Designing a minibinder against archaeal ribonuclease P protein component 1

A methionine on an exposed strand marks the binding site on this target, ribonuclease P protein component 1 from Archaea. To one side of it lie a histidine and a tyrosine, and to the other, loops bearing arginines.

Target sequence: MKRRDFMKQEFIGLNVEVIGSAHPGYRDISGIVVDETRNTLTIEVNGREKMIPKPGNDFQFTFQGKKIAIKGDEIRHRPEDRIKKCR

Starting binder, 73 residues: SEEEKEALLPEVIAIAAKELEKLYNAGESDQDIYDVVLRIFVKYFDPDDDSFAYYHTRFLDAMQAALEELKNQ

Predicted starting complex, target first:
Amino acid sequence: MKRRDFMKQEFIGLNVEVIGSAHPGYRDISGIVVDETRNTLTIEVNGREKMIPKPGNDFQFTFQGKKIAIKGDEIRHRPEDRIKKCR
Amino acid sequence: SEEEKEALLPEVIAIAAKELEKLYNAGESDQDIYDVVLRIFVKYFDPDDDSFAYYHTRFLDAMQAALEELKNQ
Repeated sequence: MKRRDFMKQEFIGLNVEVIGSAHPGYRDISGIVVDETRNTLTIEVNGREKMIPKPGNDFQFTFQGKKIAIKGDEIRHRPEDRIKKCR
Repeated sequence: SEEEKEALLPEVIAIAAKELEKLYNAGESDQDIYDVVLRIFVKYFDPDDDSFAYYHTRFLDAMQAALEELKNQ
């Protein structure tokens, strides 16, 4: 799957791991995406929700059995914004 | 407005830093501390706003500095 095609996906329901961060409090957090805004992902970790900012964090998603590394700064625009424009 | 956000940021930092200190003294993990302070931040700064990243970067740097100060005591 090309990265361009993946970036058009909704991320809710996907496994994700924070694989890089300038801030130690976000490193090694992993779980399932349960919510998304333009600038945040909320993931479920061990039955609890954690909100992770997209800017400054590097994410690895698992989609269809494949791992895809994406910089959070690249996904600050959600698919719903494209859907609104496309009608 | 950006003027309102600029005036607001120091106030939100002060609020979050007080909560961060309480959490640190209670023995909460860094991951839990960062989660709580981000949730405070988003009460005042819209996570769907284009300027979010600019103010969030400054906020989070301030939180990291506050936590490092506490760890060095």

The binder's second helix lies across that methionine, target M51, and its neighbours K50 and P53. Its second and third helices both meet target H23 and Y26, while the loop between them reaches target R38, N39, R76 and R78. All structures and changes in binding described here come from computation, not experiment. Each variant is made from the parent sequence, the best design so far, and is compared with it.

Problem 1. Binder D50, in the loop, forms a salt bridge with target R38, and its backbone hydrogen-bonds to target R76. What does D to E at position 50 do?

Solution. The variant ranks about the same, and the parent sequence stays. E50 keeps the backbone bond but shows no salt bridge. A backbone bond need not depend on side-chain length, which may explain the tolerance.

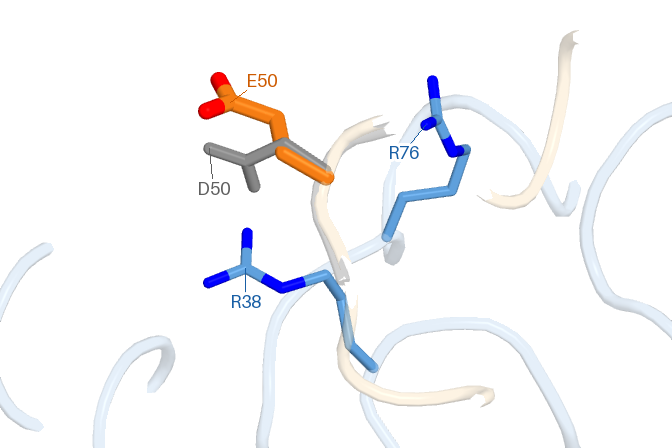
D to E at position 50, with the old side chain in gray, the new one in orange, and target R38 and R76 in blue. In every panel, a dashed line is a polar contact in that particular model; the description keeps to bonds found in a majority of the models.

Problem 2. Binder Y34, on the second helix, rests against target H23, G25 and Y26. How does Y to W at position 34 fare?

Solution. It is predicted to weaken binding and is dropped. W34 still meets G25 and Y26 but loses H23, suggesting that the larger double ring fits this patch less well.

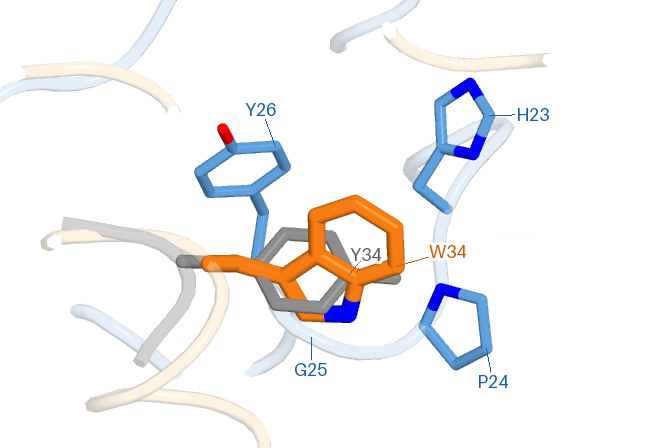
Y to W at position 34, beside target H23, P24, G25 and Y26.

Problem 3. Binder K5, on the first helix, has no stable contact with the target, while D50 engages target R38 and R76. What follows from K to L at position 5 together with D to E at position 50?

Solution. Computed binding goes up, and both substitutions enter the parent sequence. E50 now lies against R38, with the salt bridge and the R76 bond both present. L5 makes no lasting target contact. Since E50 alone was neutral, the gain seems to need L5, by itself or in combination. Leucine may steady the helix, but the contacts do not establish that.

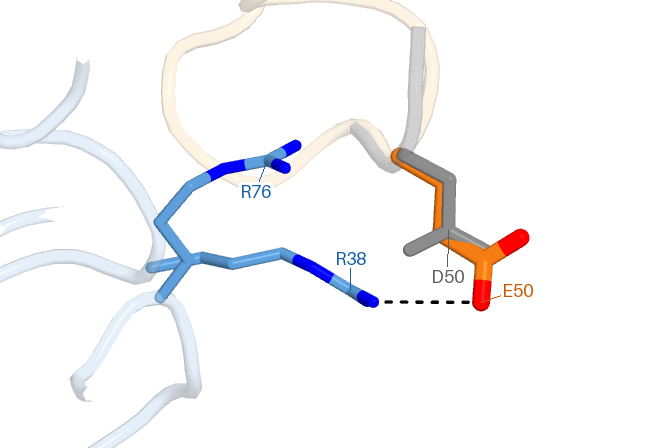
D to E at position 50, with target R38 and R76.

Problem 4. In the binder's loop, D48 hydrogen-bonds to the backbone of target R38 and lies against target R78 in a salt bridge. What is the effect of D to S at position 48?

Solution. The predicted effect is strongly negative, so D48 stays. S48 only grazes target T37, R38 and N39, and binder E50 loses its salt bridge with R38. Serine is probably too short to hold the loop against this surface.

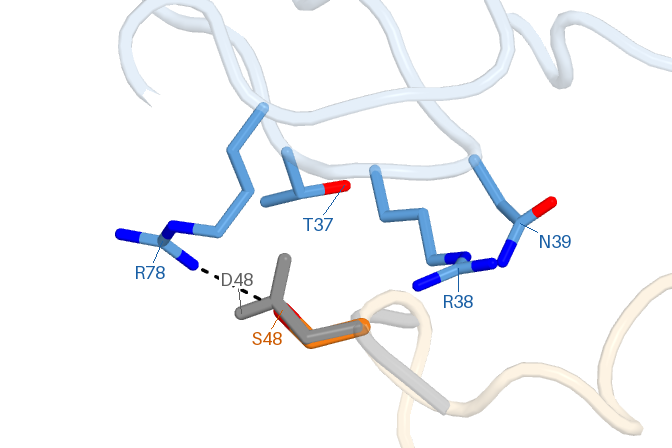
D to S at position 48, near target T37, R38, N39 and R78.

Problem 5. On the second helix, binder D30 brushes target P24 and G25, and V42 sits against target M51. How does a variant with D to S at position 30 and V to L at position 42 rank?

Solution. It ranks far lower and is discarded. The binder can no longer be placed reliably on the target, so there are no new contacts to interpret. Leucine might crowd M51, or serine might destabilize the helix, but their effects cannot be separated.

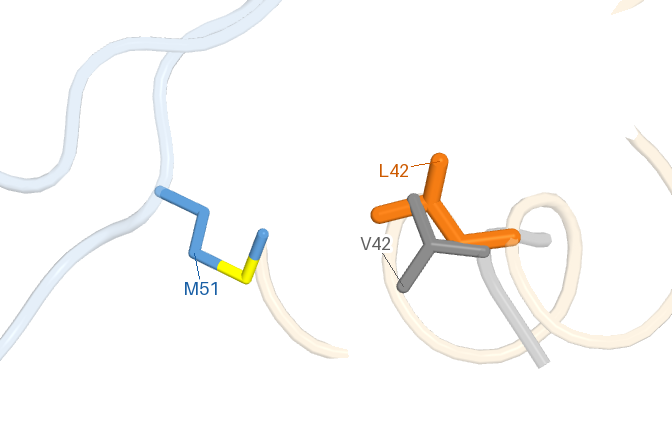
V to L at position 42, with target M51.

Problem 6. Binder L38, midway along the second helix, contacts target M51, I52 and P53. What happens with L to M at position 38?

Solution. The substitution is predicted to strengthen binding and is carried forward. M38 touches M51 and P53 but no longer I52. The gain may come from fit, since a flexible, unbranched side chain can adapt to a nonpolar surface more freely than leucine.

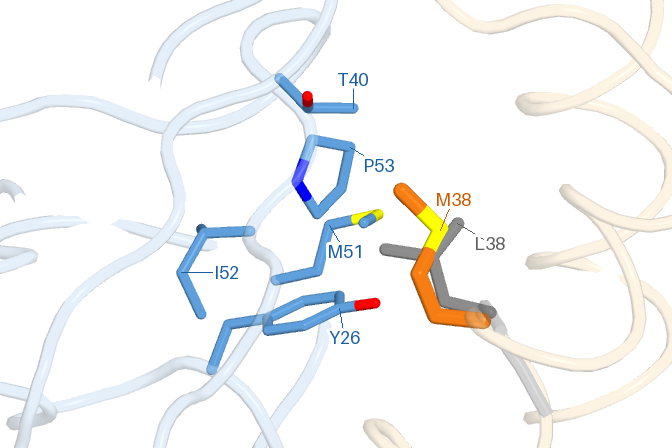
L to M at position 38, among target Y26, T40, M51, I52 and P53.

Problem 7. On the second helix, binder D32 forms a salt bridge with target K50, while D35 lies against K50 and hydrogen-bonds to the backbone of target M51. What comes of D to Y at position 32 with D to M at position 35?

Solution. Computed binding goes down sharply, and neither is kept. Y32 finds no stable partner, and M35 only skims target E49 and K50. Losing the negative charges beside the lysine, along with the backbone bond, is the likely cause, though each substitution's share is unknown.

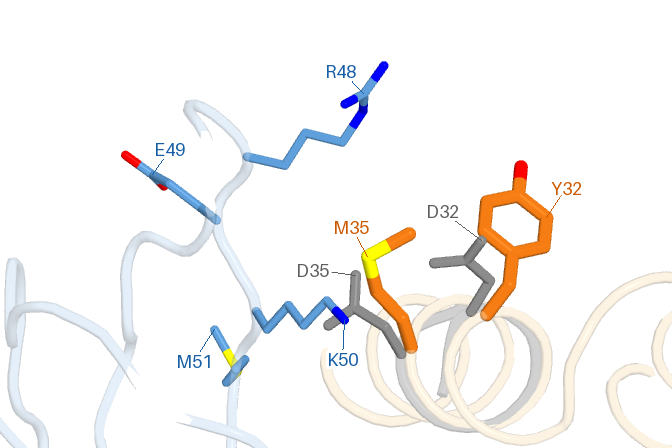
D to Y at position 32 and D to M at position 35, facing target R48, E49, K50 and M51.

Problem 8. Binder L8, on the first helix, makes no consistent contact with the target. What does L to A at position 8 do?

Solution. The ranking hardly moves, and L8 is retained. A8 is also away from the interface, and the modelled fold apparently tolerates the smaller side chain.

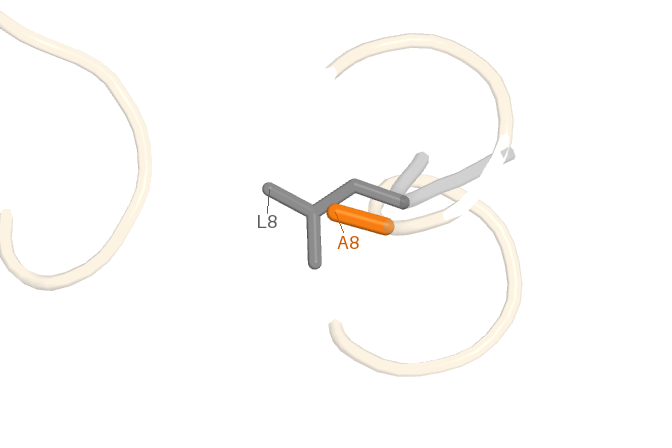
L to A at position 8, with no target residue near enough to draw.

Problem 9. Binder L60, on the third helix, leans on target H23 and Y26. How does L to Y at position 60 compare?

Solution. It ranks far worse and is set aside. Y60 keeps both partners and adds a hydrogen bond to the backbone of target G25. However, binder Y34 loses its packing with H23 and Y26, and binder Q64 loses its bond to H23. The new ring seems to push its neighbours off the patch they share.

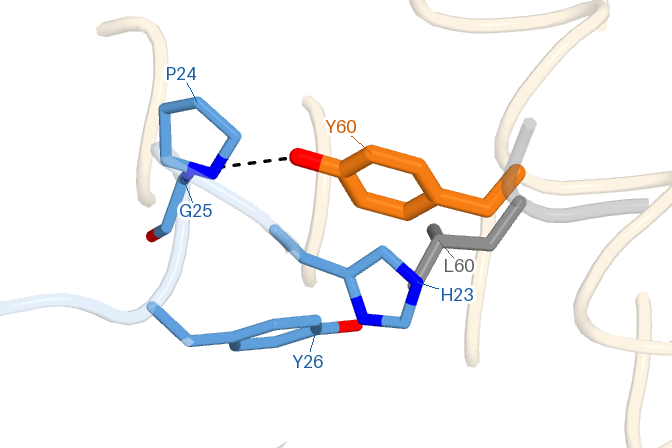
L to Y at position 60, beside target H23, P24, G25 and Y26.

Problem 10. Binder R39, on the second helix, hydrogen-bonds to the backbone of target E49 and runs alongside target M51. What follows from R to T at position 39?

Solution. The predicted effect is negative, so R39 remains. T39 has no sustained target contact. Binder D35 loses its bond to the M51 backbone, and binder D61 replaces Q64 in bonding to target H23. Threonine probably cannot reach the strand, and its branched shape is also less suited to a helix.

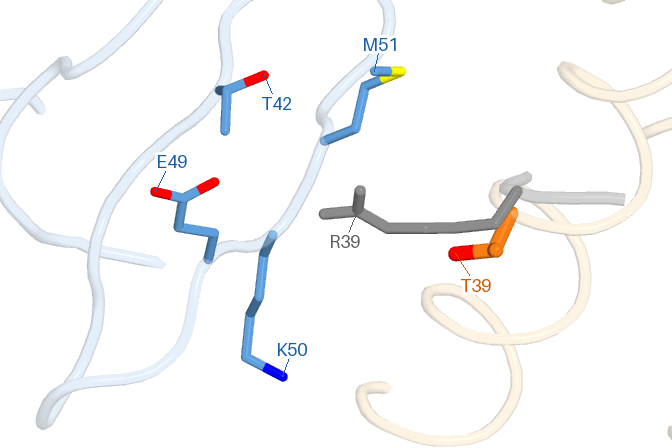
R to T at position 39, with target T42, E49, K50 and M51.

Problem 11. In the current parent sequence, binder D48 contacts target T37 and R78 and hydrogen-bonds with target R38. How does D to Y at position 48 fare?

Solution. Computed binding is essentially unchanged, and D48 is kept. Y48 still lies against T37 and R78 but gives up bonding to R38, while the backbone of binder P47 gains a bond to T37. The negative charge therefore looks dispensable, provided the side chain reaches the target better than serine does.

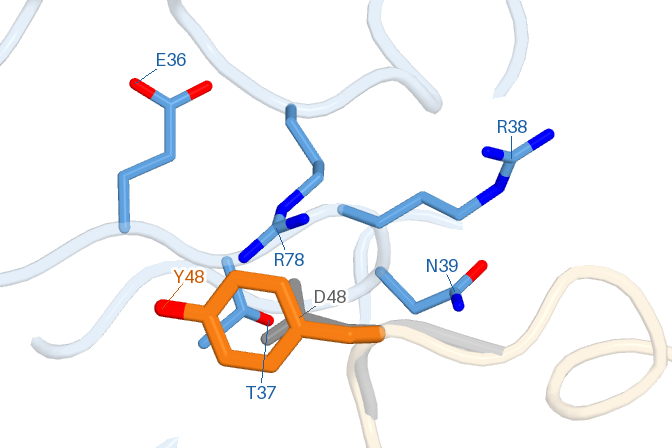
D to Y at position 48, near target T37, R38, N39 and R78.

Problem 12. Binder D35 touches target K50 and bonds to the backbone of target M51. What is the effect of D to H at position 35?

Solution. This variant is predicted to weaken binding greatly and is not adopted. H35 makes only glancing contact with target E49, K50 and M51, and binder R39 loses its bond to E49. The bond to target H23 again passes from binder Q64 to D61. A small carboxylate likely suits this spot because it can accept a backbone hydrogen bond right beside a lysine.

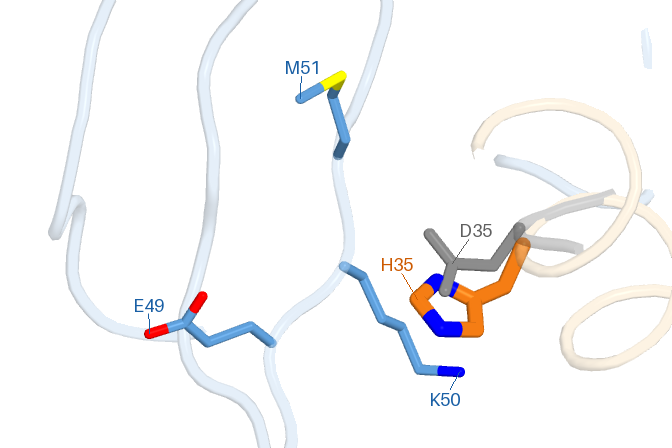
D to H at position 35, facing target E49, K50 and M51.

Problem 13. Binder H56, on the third helix, sits against target P53. What happens with H to V at position 56?

Solution. The variant ranks higher and becomes the parent sequence. V56 keeps the P53 contact. Binder Y34 gains a bond to the backbone of target G25, and binder D48 and A53 settle against target R38 and R76, respectively. In exchange, binder Q31 leaves G25, and binder R39 and Q64 lose their bonds to target E49 and H23. A compact nonpolar side chain may match the proline better and let the binder reseat itself.

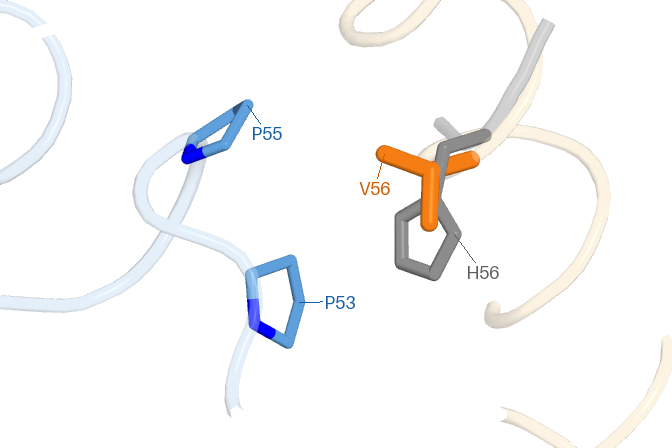
H to V at position 56, with target P53 and P55.

Problem 14. The backbone of binder D49, in the loop, bonds to target N39, and D61 on the third helix bonds to target H23. What comes of D to G at position 49 with D to E at position 61?

Solution. The predicted effect is neutral, and neither is taken up. G49 keeps the backbone bond, which needs no side chain, while E61 scarcely reaches H23. Binder D30, Q31 and Y34 gain interactions with target P24, G25 and H23, respectively. These may offset the lost bonds from Y34 to G25 and from binder E50 to target R76, and the lost contact of binder R39 with target M51.

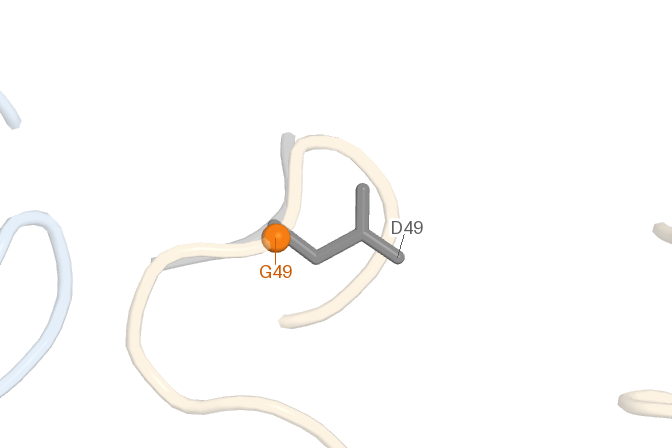
D to G at position 49, with no target residue close enough to show.

Problem 15. Binder D48 now rests against target R38 and R78, bonding to the backbone of the first and pairing with the charge of the second. How does D to Q at position 48 rank?

Solution. It ranks about level with the parent sequence, which stays. Q48 keeps the R38 backbone bond and touches target T37 instead of R78, while binder R39 slips off target M51. Again, reach seems to matter more here than charge.

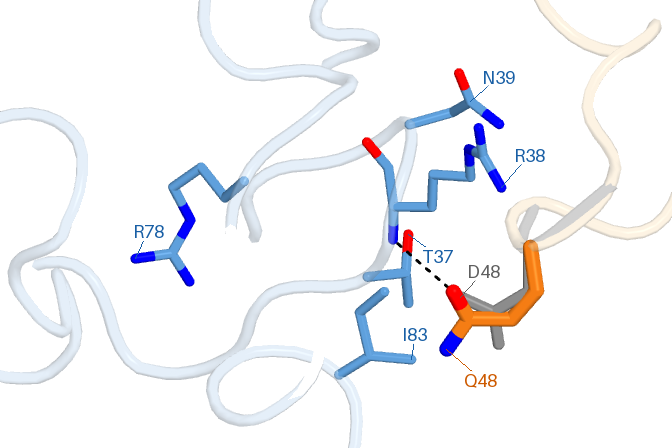
D to Q at position 48, among target T37, R38, N39, R78 and I83.

Problem 16. Binder E50 lies against target R38 and bonds through its backbone to target R76, while L60 contacts target H23 and Y26. What follows from E to D at position 50 with L to Y at position 60?

Solution. Computed binding drops steeply, and the variant is rejected. D50 forms a salt bridge with R38 and keeps the R76 bond. Y60 touches target H23, Y26 and P53 and hydrogen-bonds to Y26. Binder Y34 loses its bond to target G25, and binder R39 trades its contact with target M51 for a bond to E49. Tyrosine is the likelier cause, since on earlier parent sequences it was very costly alone, whereas exchanging the acids alone was neutral.

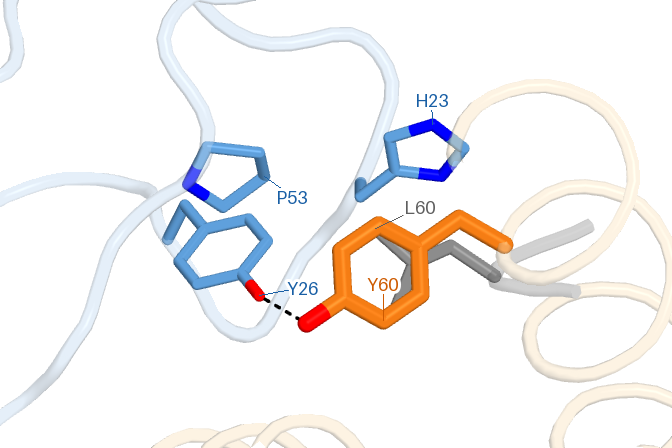
L to Y at position 60, with target H23, Y26 and P53.

The best design overall is the variant from Problem 13. It carries K to L at position 5, L to M at position 38, D to E at position 50 and H to V at position 56. It ranks far higher than the starting binder, and its interface is predicted with confidence.

Final sequence: SEEELEALLPEVIAIAAKELEKLYNAGESDQDIYDVVMRIFVKYFDPDDESFAYYVTRFLDAMQAALEELKNQ

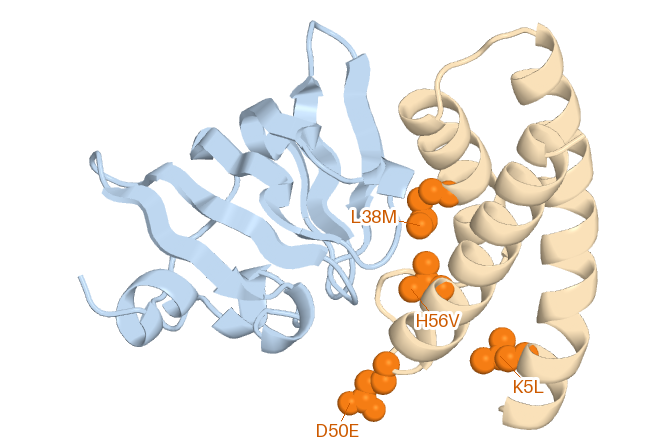
The whole final complex, with the target in pale blue, the binder in pale orange and the side chains that differ from the start as orange spheres.

Over target M51 and P53, the predictions favor nonpolar side chains, with methionine at binder position 38 and valine at 56. Binder V42 also covers M51, and its only replacement came in a pair that ranked far lower. Along the target strand from E49 to M51, they favor aspartate at binder position 35 and the long arginine at 39, with binder D32 pairing with target K50. At target H23 and Y26, they favor tyrosine at binder position 34 beside leucine at 60.

The binder's loop holds target N39 and R76 largely through its backbone. Position 48 appears to need enough reach, which aspartate, glutamine and tyrosine all supply, and position 50 accepts either acid, with glutamate favored together with the distant L5. The predictions argue against bulkier rings at 34 or 60, short side chains such as threonine at 39 or serine at 48, and giving up the aspartate at 35.